# Fitting a nanobody to the strands of a DUF2442 protein

A methionine sat at the heart of the modelled binding site on this DUF2442 domain-containing protein, its flexible, sulfur-bearing side chain surrounded by aromatic and aliphatic residues of a nanobody (VHH). Around it, the target's strands offered a mix of greasy and charged surface.

Target sequence: MLEAVPSQNVPYGADQTLFVVIDRRDKGKEIRVERYDLDTTISELVAGCFNDPIKVISFNTLEHWMKDISIDVAGEIRARCDIDGIRLPDYLSDFVESHS

Starting nanobody: QLQLVESGGGLVQAGGSLRLSCTASGSTDGMGWFRQGPGKEREFVAVIFVEEGITYYVDSVKGRFTISRDNAKNTLYLQMNSLKSEDTAVYYCAAVPSLNNYDFYWGKGTRVTVSS

The predicted pose of the binder on its target:
Amino acid sequence: MLEAVPSQNVPYGADQTLFVVIDRRDKGKEIRVERYDLDTTISELVAGCFNDPIKVISFNTLEHWMKDISIDVAGEIRARCDIDGIRLPDYLSDFVESHS
Amino acid sequence: QLQLVESGGGLVQAGGSLRLSCTASGSTDGMGWFRQGPGKEREFVAVIFVEEGITYYVDSVKGRFTISRDNAKNTLYLQMNSLKSEDTAVYYCAAVPSLNNYDFYWGKGTRVTVSS
Repeated sequence: MLEAVPSQNVPYGADQTLFVVIDRRDKGKEIRVERYDLDTTISELVAGCFNDPIKVISFNTLEHWMKDISIDVAGEIRARCDIDGIRLPDYLSDFVESHS
Repeated sequence: QLQLVESGGGLVQAGGSLRLSCTASGSTDGMGWFRQGPGKEREFVAVIFVEEGITYYVDSVKGRFTISRDNAKNTLYLQMNSLKSEDTAVYYCAAVPSLNNYDFYWGKGTRVTVSS
């Protein structure tokens, strides 16, 4: 589930959702925690800030939930590429294909 | 229905250590610990992403607490070192059976009291 912007209406702790990219590196997996918003996380994916992204997990410590949002993220990457008139970056093809 | 049973709570002096355990009745994709101190809201302590073995902690416990899991026993642990009075709380085990289902299941909690 991609959450659009309910955090701006929270009295405090507005940025309580973590977007965790599971990124495969040599000798194991590396986790990257991003606390700002989903848009920034997706922009970093498209910009090539990761090595081999496998999965994106959303985790909310205040509302107490955790979800694999990889399918939603892959769909959003595809949509942005369509809107911007650009080809899907090659390094994301495995991620997008495995989460379709 | 996933069931979680905590144990290991007790009374300990500041600077001491405790190890909490939580046994799950079925498979889980994520497990963690939350705590609720006297007169406070329940707060996050630590989580482990079960498949990846990756952990994340609230800043106030980093370097003092270690979350781990025994996959064969379906058992989650929280090793708590260098305990402080502000760590006094009821500690709740939490888990999701699958990352396609986003709500945590909760244990009944185990009490930790840290005395000066």

That methionine was target M66, with numbering running sequentially along each chain rather than by an antibody scheme. All structures and binding effects here were computed, and none should be taken as an experimental measurement. Each step mutated the parent sequence, meaning the best binder so far, and was compared with it.

## 1. I54R+Y102L

Binder I54 rested against target K29 and I31, while Y102 lay against target W65 and K67 and made a backbone hydrogen bond with M66. According to the prediction, the I54R+Y102L variant bound worse than the parent sequence. It had no reliable pose. Arginine may have been repelled by K29, but neither mutation was tested alone.

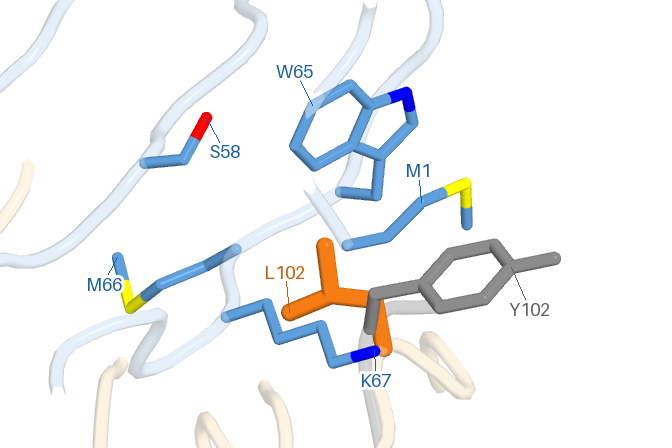
Y102L overlaid on the parent's pose, with the old side chain gray, the new one orange, and target residues including W65, M66 and K67 blue. Throughout, dashed lines are the polar contacts of just the one model drawn; the text follows the consensus of the predictions, so the two can differ.

## 2. V96I+L99N

Binder V96 touched target M66. L99 nestled against target I57, M66 and D68, pairing its backbone with that of D68. Predicted binding after V96I+L99N was reduced. The new contacts were uncertain, though polar asparagine would plausibly be a poor substitute for leucine beside I57 and M66.

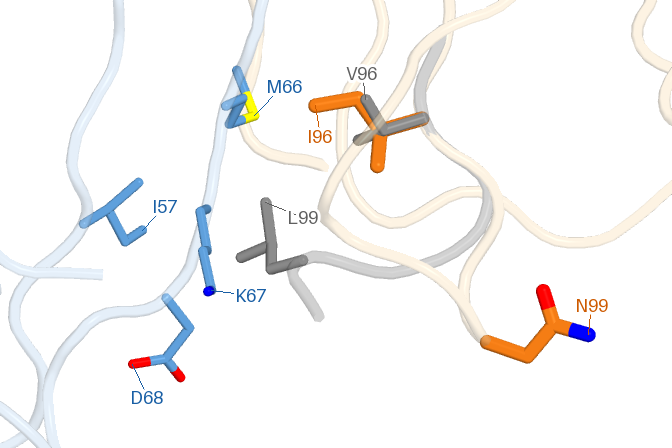
V96I+L99N overlaid on the parent's pose, near target I57, M66, K67 and D68.

## 3. F49H+Y56M

Binder F49 covered target V20, I31, I57 and M66, and Y56 met target L18 and V33 while hydrogen bonding to R35. As a result of F49H+Y56M, computed affinity fell. The variant could not be placed with confidence. Histidine brought polarity to a greasy patch and methionine lacked tyrosine's ring and hydroxyl, so either could have contributed.

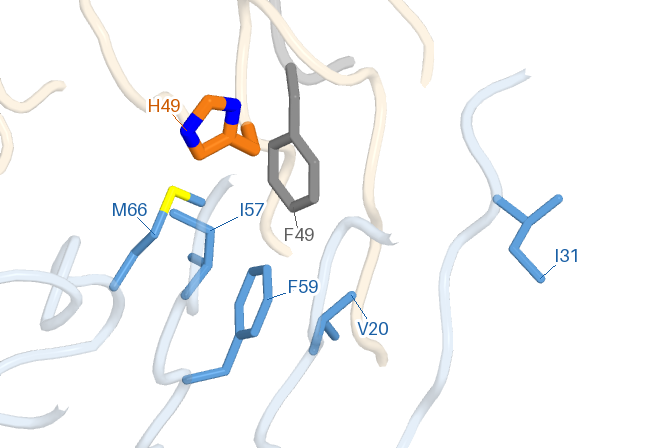
F49H with target V20, I31, I57, F59 and M66.

## 4. Y102F

Y102F removed the hydroxyl from the binder ring lying against target W65 and K67. It yielded a binder expected to grip about as firmly as the parent sequence, which was kept. The phenylalanine only grazed W65 and M66, suggesting that close ring packing here added little.

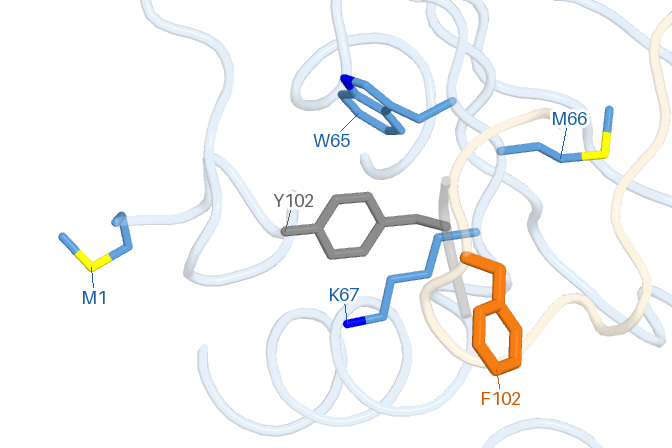
Y102F beside target W65, M66 and K67.

## 5. F49Y

F49Y added a hydroxyl to the binder ring covering target V20, I31, I57 and M66. Placed in the parent sequence, it shifted modelled binding unfavorably. No dependable pose emerged, but those nonpolar neighbors probably offered a buried hydroxyl no hydrogen bond partner.

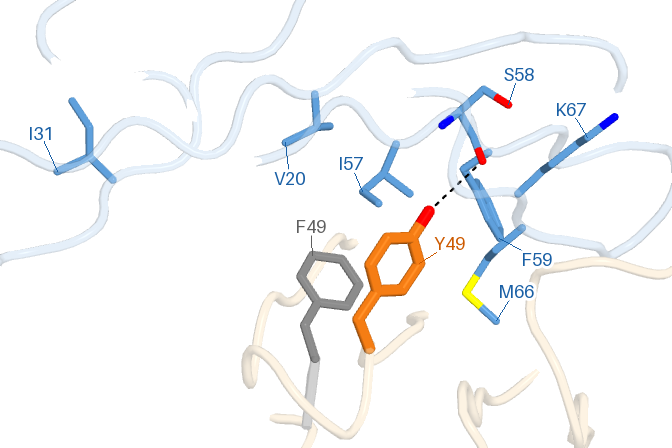
F49Y among target V20, I31, I57, F59 and M66.

## 6. F104Y

Binder F104 sat among target F59, H64, W65 and M66, with a backbone hydrogen bond to H64. As I read the prediction, F104Y was a loss for binding. Its geometry remained uncertain, though the hydroxyl may have been too polar or too bulky for this spot.

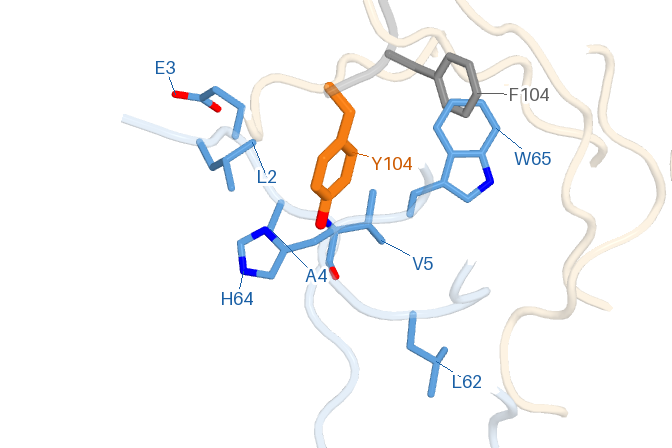
F104Y with target L62, H64, W65 and the stretch from L2 to V5.

## 7. F49Y+F104H

This pair changed the binder rings on both the target's I31/I57 patch and its F59/W65 patch. The model had F49Y+F104H binding worse than the parent sequence and gave no trustworthy pose. F49Y had already been unfavorable alone, so the histidine's share was unclear.

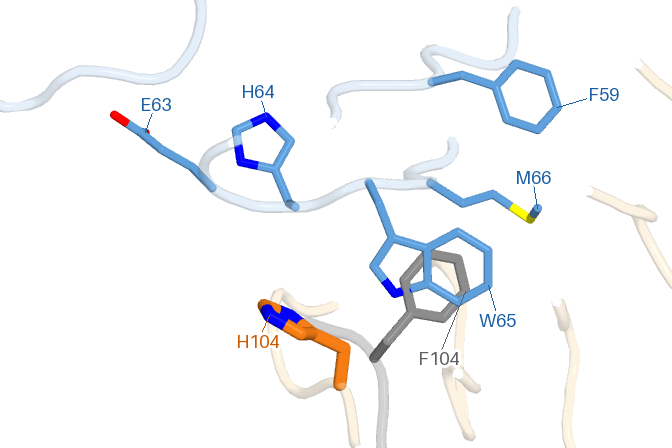
F104H near target F59, H64, W65 and M66.

## 8. Y56S

Binder Y56 leaned on target L18 and V33 and hydrogen bonded to R35. After Y56S, predicted binding was weaker. The variant's contacts were unresolved, but serine was probably too short to cover the hydrophobic pair or reach the arginine.

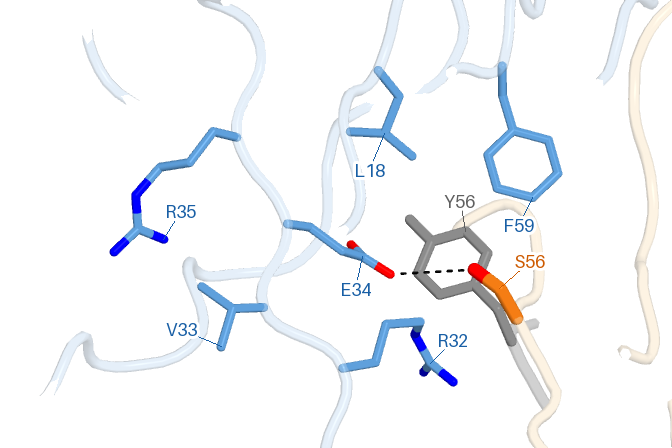
Y56S with target L18, V33, R35 and F59.

## 9. E52S

Binder E52 lay along target I22 and K29 and formed a salt bridge with K55. With E52S, some computed affinity was lost. No pose could be trusted, although a small neutral residue would be expected to give up both the charge pairing and much of the packing.

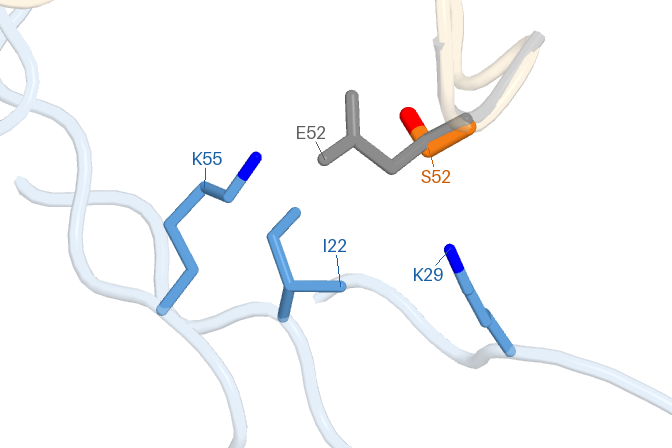
E52S overlaid on the parent's pose, beside target I22, K29 and K55.

## 10. G30A+Y102G

Binder G30 just brushed target M66, while Y102 held its ring against target W65 and K67 and its backbone against M66. G30A+Y102G produced a binder predicted to grip far more firmly, and it became the parent sequence.

A30 still only brushed M66. G102 kept the backbone hydrogen bond and gave up the ring contacts. Elsewhere, binder V47 gained contact with target M66 and E52 packed against K55, while binder F49 lost target V20 and F104 lost its backbone bond to H64. These exchanges did not obviously explain so large a gain. Glycine may have let the loop settle, or alanine may have steadied the nanobody, but the two were never separated.

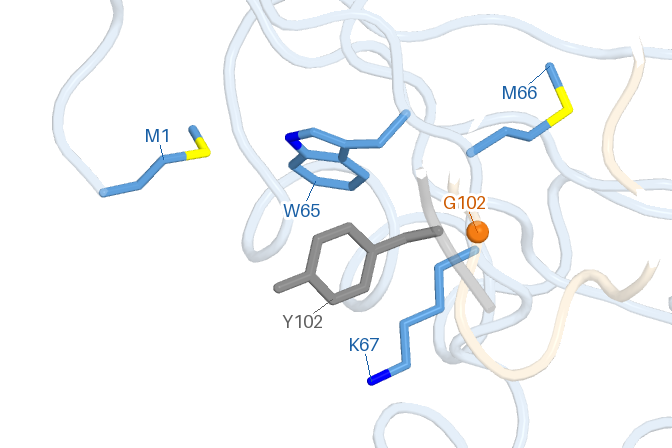
Y102G beside target W65, M66 and K67.

## 11. F104A

In the new parent sequence, binder F104 still contacted target F59, H64, W65 and M66. Introducing F104A shifted predicted binding sharply for the worse. The complex had no convincing arrangement, and a lone methyl group presumably left the hydrophobic patch uncovered.

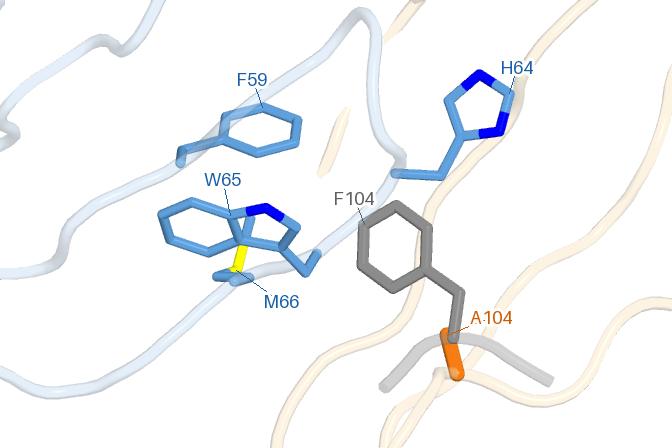
F104A overlaid on the parent's pose, with target F59, H64, W65 and M66.

## 12. I54V

Binder I54 now touched target I22, K29 and I31, and I54V trimmed it by one carbon. The way I saw the prediction, this was a gain for binding, and it was carried forward. Valine kept the same neighbors, while binder V47 lost contact with target M66. The smaller side chain may have fitted more comfortably, but the contacts alone did not explain the gain.

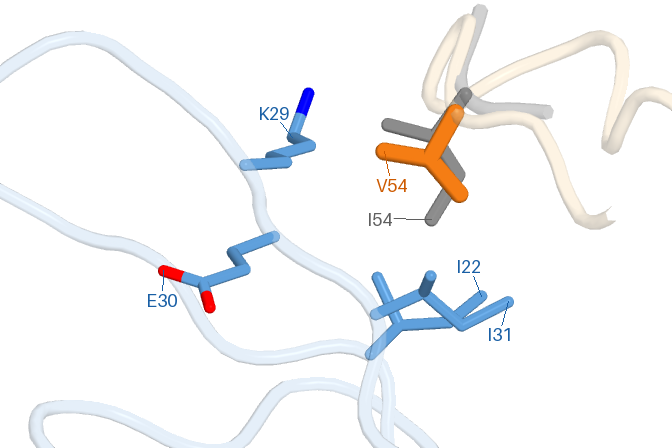
I54V against target I22, K29, E30 and I31.

## 13. F104Y

F104Y returned in the updated parent sequence, where the binder's ring met target F59, H64, W65 and M66. According to the model, the variant bound less well. Tyrosine retained H64, W65 and M66 but left F59, which binder Y56 picked up. As in step 6, the hydroxyl seemed poorly accommodated.

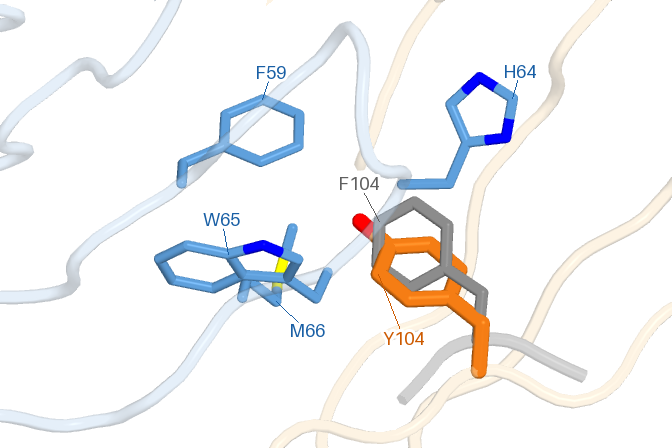
F104Y among target F59, H64, W65 and M66.

## 14. L99I+F104Y

Binder L99 contacted target I57, M66 and D68, and F104 occupied the patch around target W65. Modelled binding after L99I+F104Y was reduced. Isoleucine preserved leucine's contacts and backbone bond, whereas tyrosine held only H64 and W65. Binder V96 gained target M66, and binder R42 lost target H64. F104Y could have accounted for the decline, leaving the effect of L99I unknown.

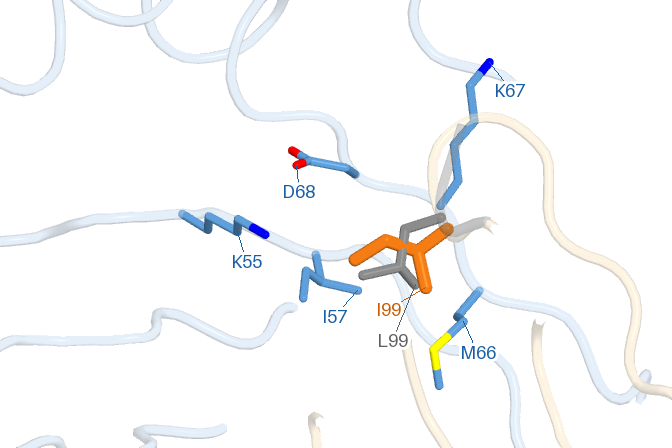
L99I near target I57, M66, K67 and D68.

## 15. F104M

F104M swapped the binder ring on target F59, H64, W65 and M66 for a flexible nonpolar chain. As a result, predicted affinity was essentially neither gained nor lost, and the parent sequence stayed. Methionine packed only against H64 and W65, while binder V47 regained target M66. Direct contact with F59 thus appeared dispensable, and nonpolar bulk probably mattered more than aromaticity.

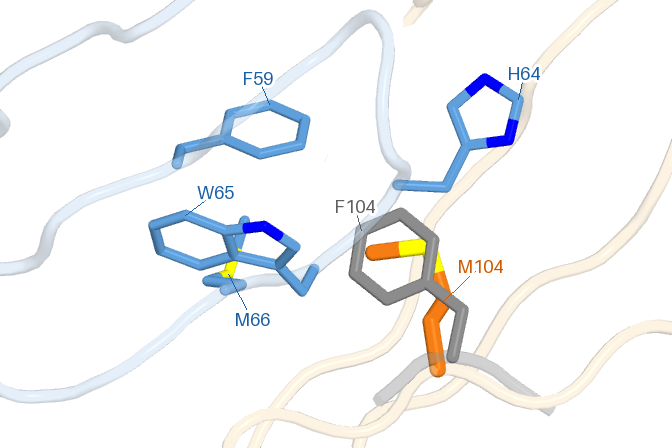
F104M with target F59, H64, W65 and M66.

## 16. N100W+F104Q

Binder N100 made only glancing contact with target K67, while F104 lay against target F59, H64, W65 and M66. N100W+F104Q gave a binder expected to grip far less firmly than the parent sequence. Its placement was uncertain. Glutamine, close to methionine in size but polar, may have suited the patch badly, though the bulky tryptophan could also have been responsible.

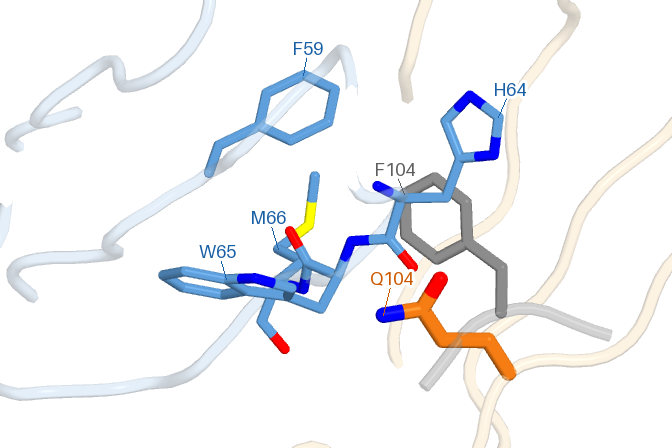
F104Q overlaid on the parent's pose, with target F59, H64, W65 and M66.

## What this target wanted from a binder

The best design was the step 12 variant, G30A+I54V+Y102G. It was predicted to bind far better than the start, with moderate confidence in its modelled interface.

Final nanobody: QLQLVESGGGLVQAGGSLRLSCTASGSTDAMGWFRQGPGKEREFVAVIFVEEGVTYYVDSVKGRFTISRDNAKNTLYLQMNSLKSEDTAVYYCAAVPSLNNGDFYWGKGTRVTVSS

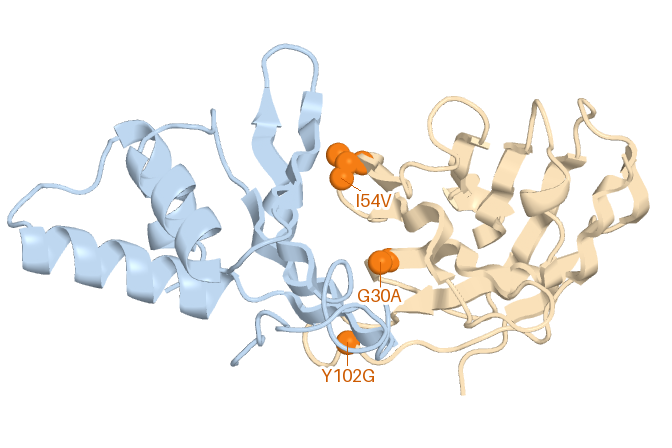
The final complex, with the target pale blue, the binder pale orange and the G30A, I54V and Y102G changes as orange spheres.

The predictions favored nonpolar side chains around target M66. Binder F49 covered the patch around target I31 and I57, and L99 lay against I57 and M66. Binder position 104 needed hydrophobic bulk against target H64 and W65, supplied about equally well by phenylalanine or methionine. Backbone hydrogen bonds tied binder L99 and G102 to target D68 and M66. Binder F34, R42, F44 and W106 lined the surface around target F59, T61 and H64, but were never varied.

Across the site, the predictions favored glutamate at binder position 52, which joined E51 in pairing with target K55. They also preferred valine over isoleucine at 54, a tyrosine at 56 against target L18 and V33, and alanine at 30 together with glycine at 102.

The changes to avoid, by these predictions, were a hydroxyl on binder F49 or F104, serine at 52 or 56, and especially alanine at 104. Other polar or charged replacements at 49, 54, 99 and 104 also fared poorly, but only in pairs, so the case against each was less certain.